Designing an antibody Fv against the KH domain of maize ERA1

The starting design was an antibody Fv modelled against the type-2 KH domain of the chloroplastic GTPase ERA1 from Zea mays.

Target sequence: YRQEIPYSCQVNVVSYKSRPAAKDFIQVEILVEKESQRGIILGKDGKSIKMLATASRLDIEDFLQKKVYLEVEVKVKE

Starting design: VH: QVQLQQSGPRLVRPSQTLSLTCAISGDSISSSRQEFSWIRQSPSRGLEWLGRTYSSLYVADDYAVSVKSRITVNPDTSRNQFTLQLNSVTPEDTALYYCARISYDIDDFTLLSNYWGQGTLVTVSS VL: QSALTQPASVSGSPGQSITISCTGTSSDVGKFDEVSWYQQHPDKAPKVLLYEVSKRASGVSSRFSGSKSGNTASLTISGLQAEDQADYHCSSETTSYVYVFGGGTKLTVL

The two are predicted to dock like this:
């Protein structure tokens, strides 16, 4: 359920809340080294990150056998 | 107090694009993690959910299977509004269209708000 | 044609209890507790009453309660009042992340 990211990207699970009969809440972040890399992952008007979030959600629900609410944020490393 | 104000045409010709706008007052569209939806209602089909987007770019959008190939829902944070575009309309798309903004508490998922617009009756006819 | 089945109408007298059913499949009602109920008065937008099967929205009277068994969710209105006369809609988020609605139920208070 993690997307393979080119370059030296880091993926962290920021929050995970399990819910018995509802969607699990999952918040992840992708850390990149430069703002230009962040811009590439986001894409025009955020379309690339929404596509990534959609694909990741499908992989995660196949693994967990459960619906999830998934946020995938892109941040620049401090 | 939050209000949702709808605008857009009331008559659209077949094969054209239906465009509706939902403006939010009393709160900023980008101020929290909120869900924005369009729902329509007709005598023959009752209530029909069309799709949703979020104020956050980081969450997937979802659309009803029946309209998925023709629909776009977009937030517009610069204007504090969100929009519906429905392409290639037919008379079957004649309905009362509602916008809605829904927010939940992120920690315990308590329903915090569920606001609907006033509705816009759209007729698709030659 | 709605994805969820509700009776077209129900009626009751003031003070009585009534129950409105909402039947679907495992993939829309049964598997997850994602059922919501809406009240709609004439010429008004729907107003949420319940979410997640049985949770009441803020400001909603405890006379409204919800339950689910198998693939059928139920809304119960106790202590029926004249102002409860309205249309009632159920909805659910399916396993495919889409919402579906029932056909609606007209409640008449006699």
């Amino acid at each position: 359920y993690r997307q393979e990211i080119p370059y030296s990207c880091q993926v962290n699970v920021v929050s995970y809340k399990s819910r018995p009969a509802a969607k699990d809440f999952i918040q992840v972040e992708i850390l990149v080294e430069k703002e230009s890399q962040r811009g590439i992952i986001l894409g025009k008007d955020g379309k690339s990150i929404k596509m990534l979030a959609t694909a990741s959600r499908l992989d995660i629900e196949d693994f967990l056998q459960k619906k999830v609410y998934l946020e995938v944020e892109v941040k620049v490393k401090e | 107090q939050v209000q949702l104000q709808q605008s857009g045409p009331r008559l659209v010709r077949p094969s054209q694009t239906l465009s509706l706008t939902c403006a939010i007052s009393g709160d900023s569209i980008s101020s929290s993690r909120q869900e924005f939806s369009w729902i329509r209602q007709s005598p023959s089909r009752g209530l029909e959910w069309l799709g949703r987007t979020y104020s956050s770019l980081y969450v997937a959008d979802d659309y009803a299977v029946s309209v998925k190939s023709r629909i776009t829902v977009n937030p517009d944070t610069s204007r504090n509004q969100f929009t519906l575009q429905l392409n290639s309309v037919t008379p079957e798309d004649t309905a009362l269209y509602y916008c809605a903004r829904i927010s939940y508490d992120i920690d315990d998922f308590t329903l915090l708000s569920n606001y609907w617009g006033q509705g816009t009756l759209v007729t698709v006819s030659s | 044609q709605s994805a969820l089945t509700q009776p077209a109408s129900v009626s009751g007298s003031p003070g009585q209890s009534i129950t409105i059913s909402c039947t679907g499949t495992s993939s829309d009602v049964g598997k997850f507790d994602e059922v919501s109920w809406y009240q709609q008065h004439p010429d008004k937008a729907p107003k949420v009453l319940l979410y997640e099967v049985s949770k009441r929205a803020s400001g909603v009277s405890s006379r409204f309660s919800g339950s689910k068994s198998g693939n059928t969710a139920s809304l119960t209105i106790s202590g029926l009042q004249a102002e409860d006369q309205a249309d009632y809609h159920c909805s659910s988020e399916t396993t495919s992340y889409v919402y579906v609605f029932g056909g609606g139920t007209k409640l008449t208070v006699l």

All structures and binding effects described here were computed, and none was measured. Numbering runs sequentially along each chain. Binder residues carry the label VH or VL, and unlabelled residues belong to the target.

CDR-H2 lay along a target strand, with VH Tyr58 pairing backbone to backbone with Val72. VH Asp61 and VH Asp62 formed salt bridges with the helical residues Lys50 and Arg57, while CDR-H3 reached Lys17, Arg19 and Phe25. The VL loops gathered around Ala21, Lys23 and Lys67. This design served as the first lead.

1. The first trial put glutamate in place of VH Ala60, which rested on Thr54, and aspartate in place of VL Tyr97, which lay against Lys23, Arg57, Glu61 and Lys67 and hydrogen-bonded to the Val68 backbone. This form was predicted to grip the target about as tightly as the start and was not kept. Both acids formed salt bridges with Arg57, and VL Asp97 also paired with Lys23 and Lys67. Its closeness to Glu61, and the loss of the VH Asp62 salt bridge, may have offset those gains.

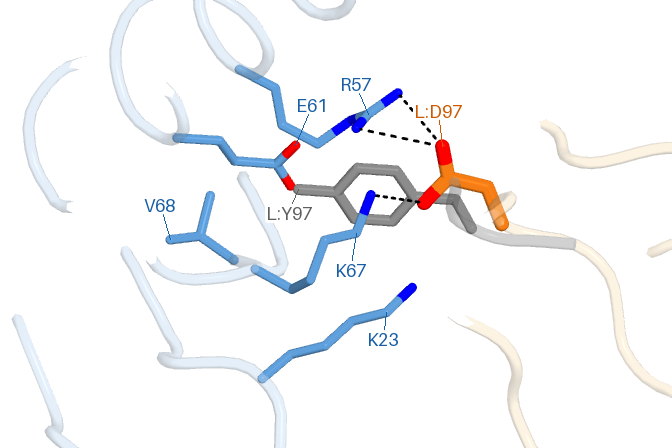
Aspartate (new side chain, orange) in place of VL Tyr97 (old side chain, gray), with target Lys23, Arg57, Glu61 and Lys67 in blue. The close-ups each come from a single predicted structure, whose polar contacts are dashed; the text counts only contacts that most of the models share.

2. Isoleucine went in place of VH Leu57, which touched Gly46. The variant probably bound slightly more strongly, by prediction, and became the current lead. Isoleucine kept that contact and also reached Ile49, so its shape may have suited this nonpolar spot a little better.

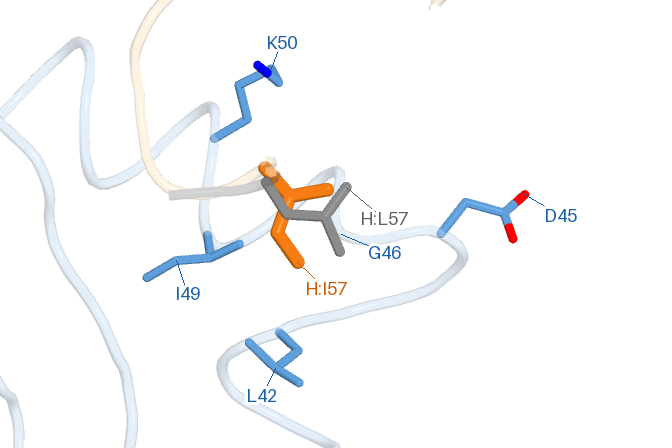
Isoleucine in place of VH Leu57, near target Leu42, Gly46 and Ile49.

3. Proline went in place of VH Ile57, which touched Gly46 and Ile49, and asparagine in place of both VL Ser96, which had no stable contact, and VL Tyr97, which lay among Lys23, Arg57, Glu61 and Lys67. The modelled complex seemed more loosely bound than the current lead. VH Pro57 only grazed Ile49 and Lys50, VL Asn96 brushed Lys67, and VL Asn97 hydrogen-bonded to Glu61 and Lys67. Proline may have constrained CDR-H2 unfavorably, though its effect was not isolated.

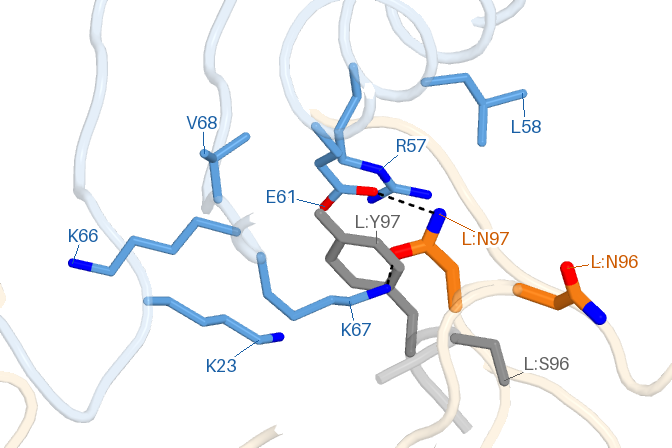
Asparagines in place of VL Tyr97 and VL Ser96, near target Arg57, Glu61 and Lys67.

4. Asparagine was tried alone in place of VL Tyr97, removing the ring from that charged patch. This form was predicted to hold the target about as tightly, and the current lead stayed. VL Asn97 touched Arg57 and hydrogen-bonded to Glu61 and Lys67, which perhaps made up for the lost aromatic packing.

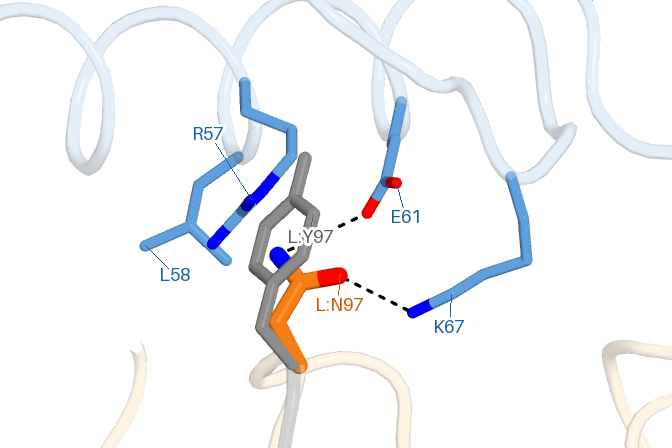
Asparagine in place of VL Tyr97, near target Arg57, Glu61 and Lys67, with the old binder laid onto the new pose.

5. This trial put phenylalanine in place of VH Tyr104, histidine in place of VH Asn114 and asparagine in place of VL Ser96. None of the old residues had a lasting target contact. The variant was expected to bind about as strongly as the current lead and was set aside. The new residues did not engage the target either, which likely explained the result. Together with trial 4, this pointed to proline as the liability in trial 3.

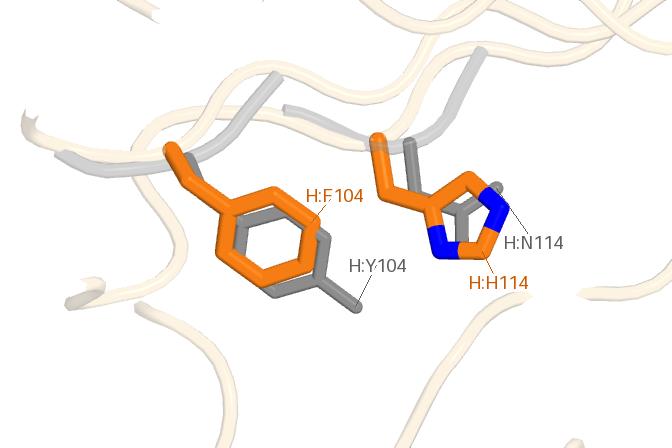
Phenylalanine in place of VH Tyr104 and histidine in place of VH Asn114, with no target residue close enough to draw.

6. Methionine went in place of VH Val59, which packed against Tyr69 and Glu71, arginine in place of VL Lys31, which had no stable partner, and asparagine in place of VL Tyr97 in the charged patch. The computed complex seemed more tightly bound, and all three changes entered the current lead. VH Met59 kept the backbone hydrogen bond to Lys50 and extended its packing to Leu70. VL Arg31 hydrogen-bonded to Gln65, and VL Asn97 to Glu61 and Lys67. Since the asparagine alone had been neutral, the gain plausibly involved the reach of methionine, arginine or both.

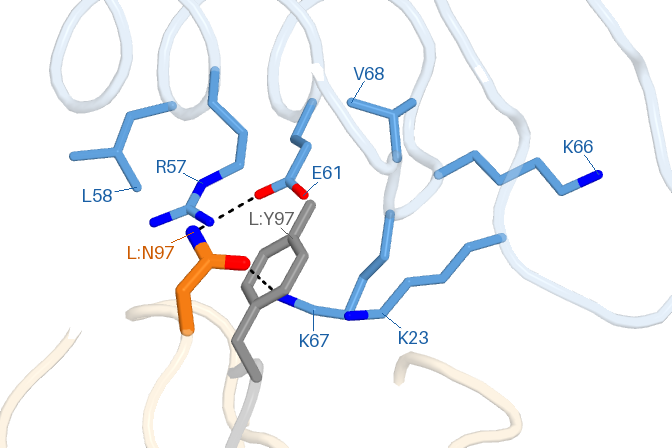
Asparagine in place of VL Tyr97, among target Lys23, Arg57, Glu61 and Lys67.

7. Isoleucine went in place of VL Arg31, the partner of Gln65, and glutamine in place of VL Asn97, which bonded to Glu61 and Lys67. This form was predicted to grip far less tightly than the current lead. VL Ile31 made no lasting contact, and VL Gln97 kept the hydrogen bond to Glu61 but only leaned on Lys67. The loss of either polar link may have contributed.

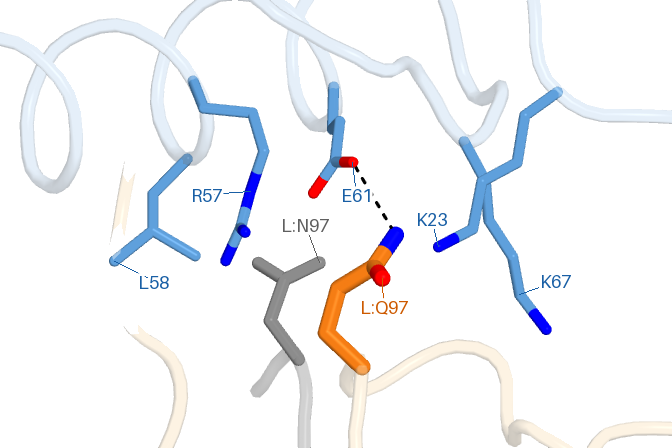
Glutamine in place of VL Asn97, near target Arg57, Glu61 and Lys67.

8. Threonine went in place of VH Asp108, which had a backbone hydrogen bond with Arg19. The variant probably bound less strongly than the current lead, according to the prediction. Threonine found no steady partner, and in CDR-H2 the contacts with Arg38 and Leu70 were lost. This suggested a wider shift in the pose, which the local contacts did not explain.

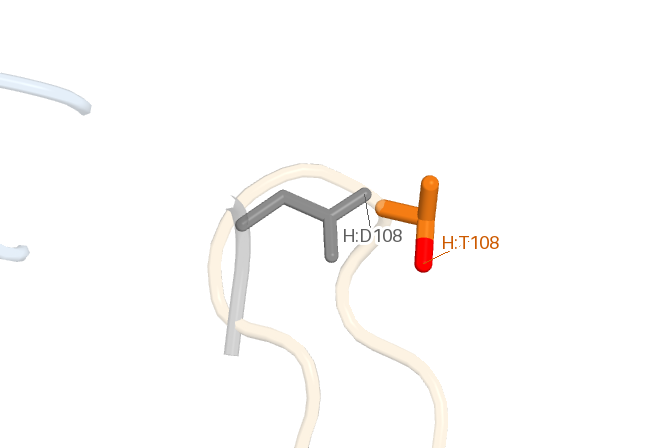
Threonine in place of VH Asp108, with the old binder laid onto the new pose and no target residue close enough to draw.

9. The changes were valine in place of VH Tyr104, which touched Tyr69; tyrosine in place of VL Glu52, which paired with Arg19 and touched Ala22; and aspartate in place of VL Thr94, which had a backbone hydrogen bond with Lys67. The modelled complex seemed more loosely bound than the current lead. VH Val104 lost contact, VL Tyr52 only skimmed Arg19 and Ala22, and VL Asp94 kept the backbone bond. Lost ring packing and the lost salt bridge were both possible causes.

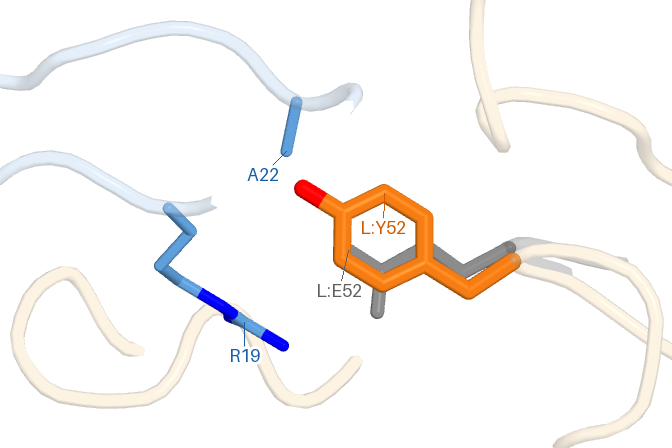
Tyrosine in place of VL Glu52, near target Arg19 and Ala22, with the old binder laid onto the new pose.

10. Glutamine went in place of VL Phe32, which lay against Lys66 and Lys67. The glutamine form was predicted to grip about as tightly and was not carried forward. It touched both lysines and added a hydrogen bond to the Lys67 backbone, while VL Arg31 lost Gln65. An aromatic ring appeared dispensable here.

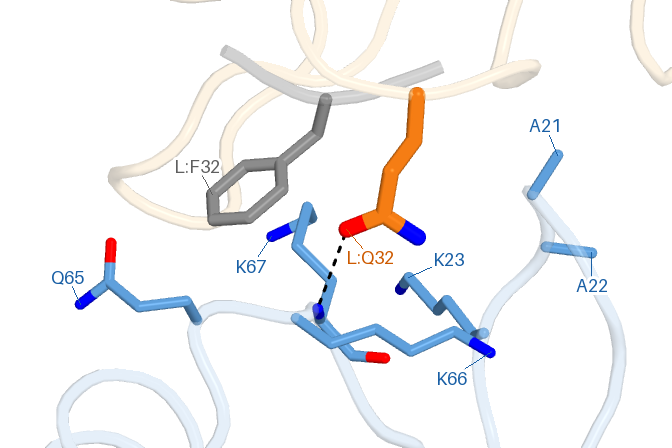
Glutamine in place of VL Phe32, near target Ala21, Lys66 and Lys67.

11. Tyrosine went in place of VH Asp108 and isoleucine in place of VL Thr94. The old residues had backbone hydrogen bonds with Arg19 and Lys67, respectively. The variant was expected to bind more strongly and became the current lead. VH Tyr108 traded the Arg19 bond for packing against Lys17. VL Ile94 kept its bond to Lys67, and neighboring VL Thr95 gained a backbone bond to the same lysine. Either the new packing or a better-seated CDR-L3 could have helped.

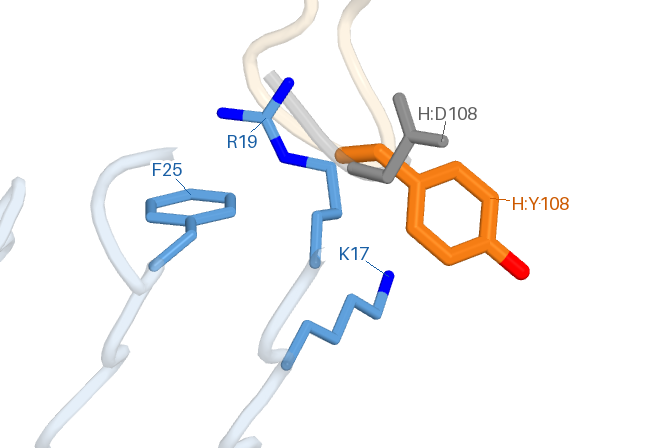
Tyrosine in place of VH Asp108, near target Lys17, Arg19 and Phe25.

12. Asparagine went in place of VH Tyr58, which hydrogen-bonded to Arg38 and packed against Leu42 and the strand from Glu71 to Glu73. With it came serine in place of VH Phe109, which contacted Arg19, Phe25 and Tyr69, and valine in place of VL Glu52, which touched Ala22. The computed complex seemed far more loosely bound than the current lead. VH Asn58 held only Val72, VH Ser109 scarcely reached Arg19, and VL Val52 had no stable contact. Removing two well-packed rings was the likely cost.

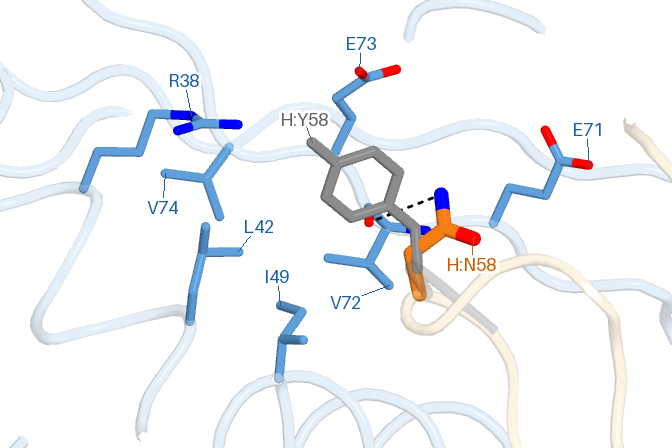
Asparagine in place of VH Tyr58, near target Arg38, Leu42 and Val72.

13. This trial put asparagine in place of VH Met59, which packed along Tyr69, Leu70 and Glu71; tyrosine in place of VH Phe109, which rested on Phe25 and Tyr69; and tryptophan in place of VL Glu52, beside Ala22. This form was predicted to grip far less tightly than the current lead. VH Asn59 exchanged packing for hydrogen bonds to Tyr69 and the Leu70 backbone, VH Tyr109 lay on Arg19 and Ala22, and VL Trp52 still touched Ala22. The new polar bonds apparently could not replace the lost nonpolar contact.

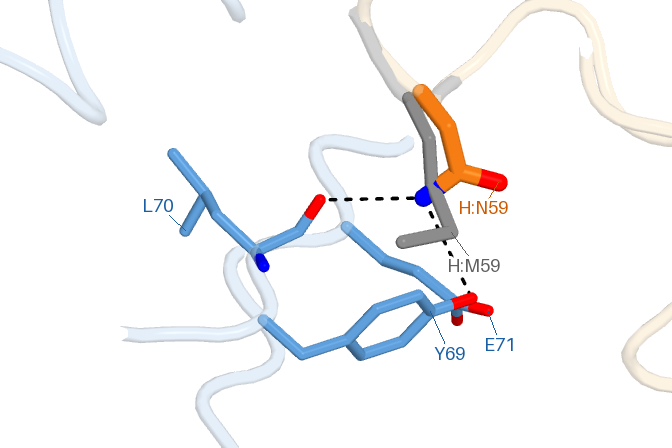
Asparagine in place of VH Met59, beside target Tyr69, Leu70 and Glu71.

14. Asparagine again went in place of VH Tyr58, the ring contacting Arg38, Leu42 and Val72, now with phenylalanine in place of VL Glu52, which touched Ala22. The variant probably bound far less strongly than the current lead, by prediction. It could not be placed reliably on the target, so no new contacts could be read. The change shared with trial 12 cast suspicion on losing the tyrosine, although VL Glu52 was replaced both times.

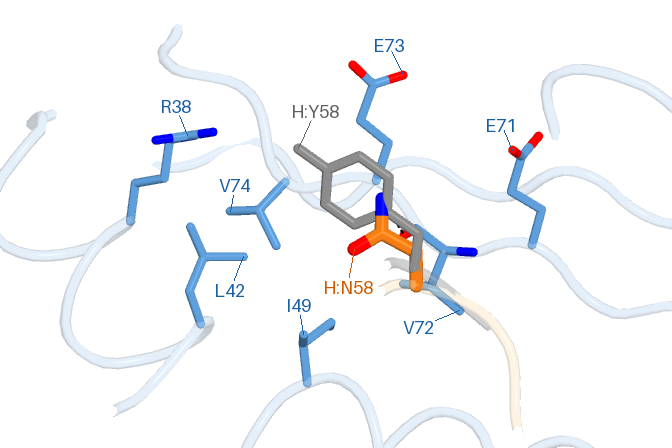
Asparagine in place of VH Tyr58, with target Arg38, Leu42, Val72 and Glu73.

15. Tyrosine went in place of VH Met59, which lay along Tyr69 to Glu71; leucine in place of VH Ala60, which sat against Ala53 and Thr54; and valine in place of VH Phe109, which covered Phe25 and Tyr69. The complex was predicted to be far more loosely bound than the current lead. No dependable pose emerged, so crowding at CDR-H2 and lost packing at CDR-H3 remained conjectures.

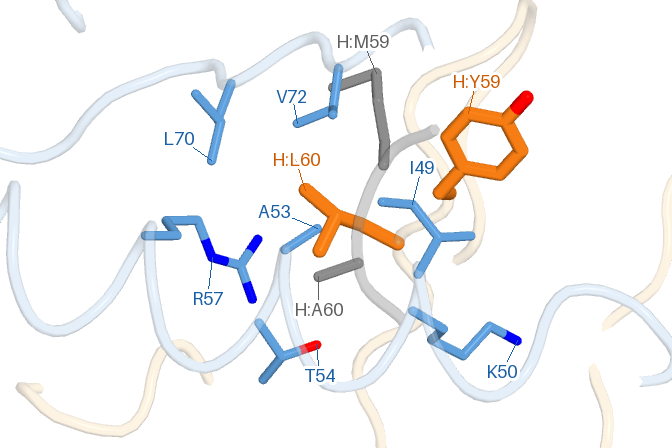
Tyrosine in place of VH Met59 and leucine in place of VH Ala60, with target Lys50, Ala53, Thr54 and Leu70.

16. The changes were histidine in place of VH Tyr58, which bridged Arg38, Leu42 and the strand; isoleucine in place of VL Lys55, which sat near the like charge of Arg19; and valine in place of VL Thr95, which had a backbone bond with Lys67. This form was expected to grip far less tightly than the current lead. Its placement was too uncertain to assign contacts. Histidine may have been too short to stand in for tyrosine, but the VL changes could also have mattered.

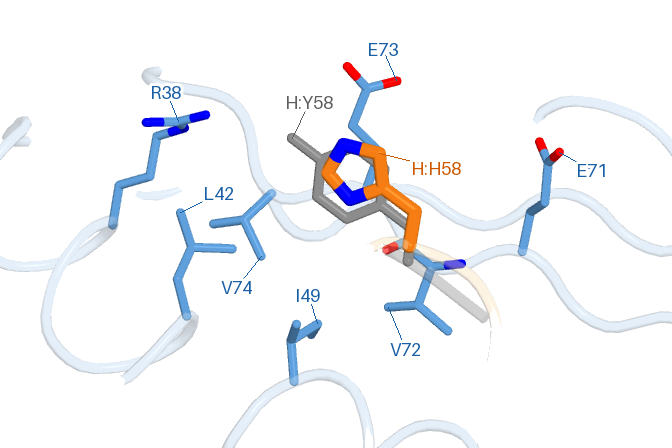
Histidine in place of VH Tyr58, with target Arg38, Leu42 and Val72.

17. Threonine went in place of VL Ile94 and asparagine in place of VL Thr95, both old residues having backbone bonds with Lys67. Tyrosine also returned in place of VL Asn97, which contacted Arg57, Glu61 and Lys67. The variant was predicted to bind less strongly than the current lead. VL Thr94 kept its bond, VL Asn95 only brushed Glu61 and Lys67, and VL Tyr97 regained its earlier packing and its bond to Val68. A looser hold on Lys67 was a possible cause.

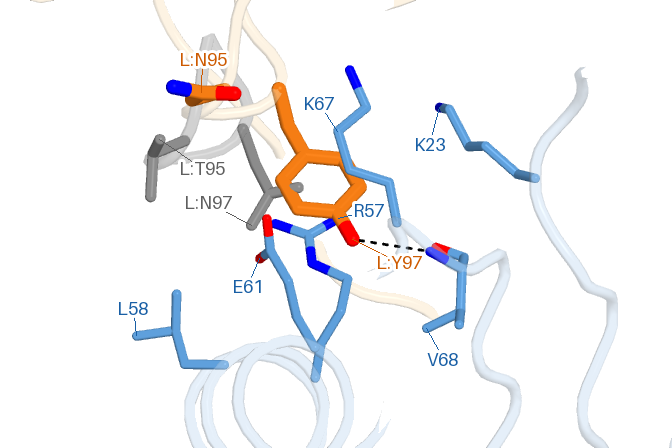
Tyrosine in place of VL Asn97 and asparagine in place of VL Thr95, near target Arg57, Glu61, Lys67 and Val68.

18. Threonine was tried alone in place of VL Ile94, whose only contact was the backbone bond with Lys67. The modelled complex seemed far more loosely bound than the current lead. That bond survived, so the local contacts did not explain the drop. Farther away, VH Ser56 lost Glu71, VH Met59 lost Leu70 and VH Ala60 lost Ala53, hinting that isoleucine helped seat the whole Fv. The result supported crediting isoleucine in trial 11 and left any benefit of VH Tyr108 unproven.

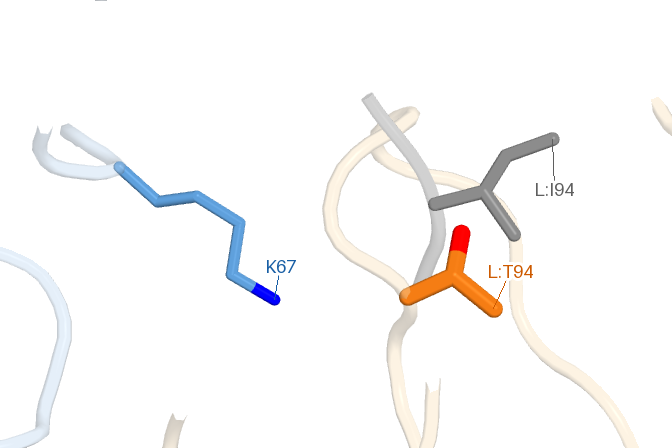
Threonine in place of VL Ile94, beside target Lys67.

19. Aspartate went in place of VH Tyr58, which contacted Arg38, Leu42 and the strand; glutamate in place of VH Ala60, which touched Ala53 and Thr54; and serine in place of VH Asp61, the salt-bridge partner of Lys50. This form was predicted to grip far less tightly than the current lead. There was no trustworthy pose to inspect, though losing both the ring and the salt bridge could plausibly have undermined CDR-H2.

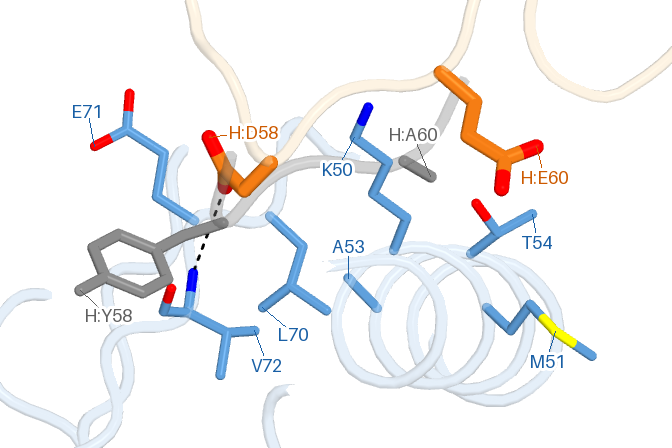
Aspartate in place of VH Tyr58 and glutamate in place of VH Ala60, with target Lys50, Thr54, Glu71 and Val72.

The best design was the lead from trial 11. It differed from the start by VH Ile57, VH Met59, VH Tyr108, VL Arg31, VL Ile94 and VL Asn97. It was predicted to bind far more strongly than the starting design, and its interface was modelled with moderate confidence.

Final design: VH: QVQLQQSGPRLVRPSQTLSLTCAISGDSISSSRQEFSWIRQSPSRGLEWLGRTYSSIYMADDYAVSVKSRITVNPDTSRNQFTLQLNSVTPEDTALYYCARISYDIDYFTLLSNYWGQGTLVTVSS VL: QSALTQPASVSGSPGQSITISCTGTSSDVGRFDEVSWYQQHPDKAPKVLLYEVSKRASGVSSRFSGSKSGNTASLTISGLQAEDQADYHCSSEITSNVYVFGGGTKLTVL

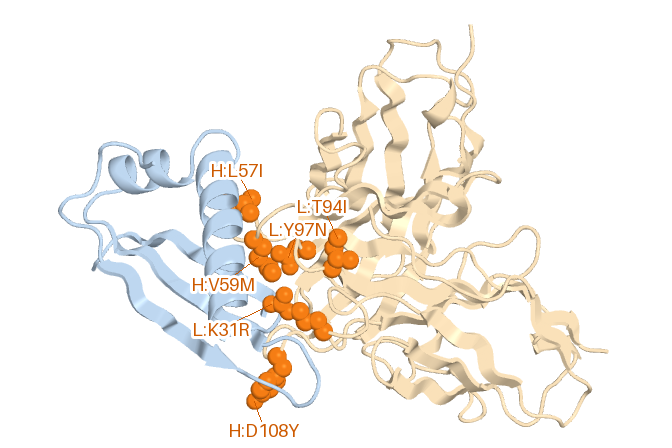
The whole final complex, with the target pale blue, the binder pale orange and the side chains that differ from the start as orange spheres.

The predictions favored a binder that packed CDR-H2 along the target strand from Tyr69 to Glu73, with tyrosine at VH 58 reaching Arg38 and Leu42 and a flexible, nonpolar methionine at VH 59. They also favored phenylalanine at VH 109 against Phe25 and Tyr69. Every variant that replaced one of these residues fared far worse, though always alongside other changes. Single changes showed a strong preference for isoleucine over threonine at VL 94 and a slight one for isoleucine over leucine at VH 57.

Around that packing, the favored design met the target's basic surface with polar groups. VH Asp61 and VH Asp62 paired with Lys50 and Arg57, while CDR-L3 held Lys67 through VL Glu93, backbone hydrogen bonds and VL Asn97, a position where tyrosine had served about equally well in an earlier lead. Adding more acids near Arg57 brought no net predicted gain. The predictions argued against threonine at VH 108 or VL 94 and, less directly, against proline at VH 57 and against trading the well-packed side chains at VH 58, VH 59 and VH 109 for smaller or more polar ones.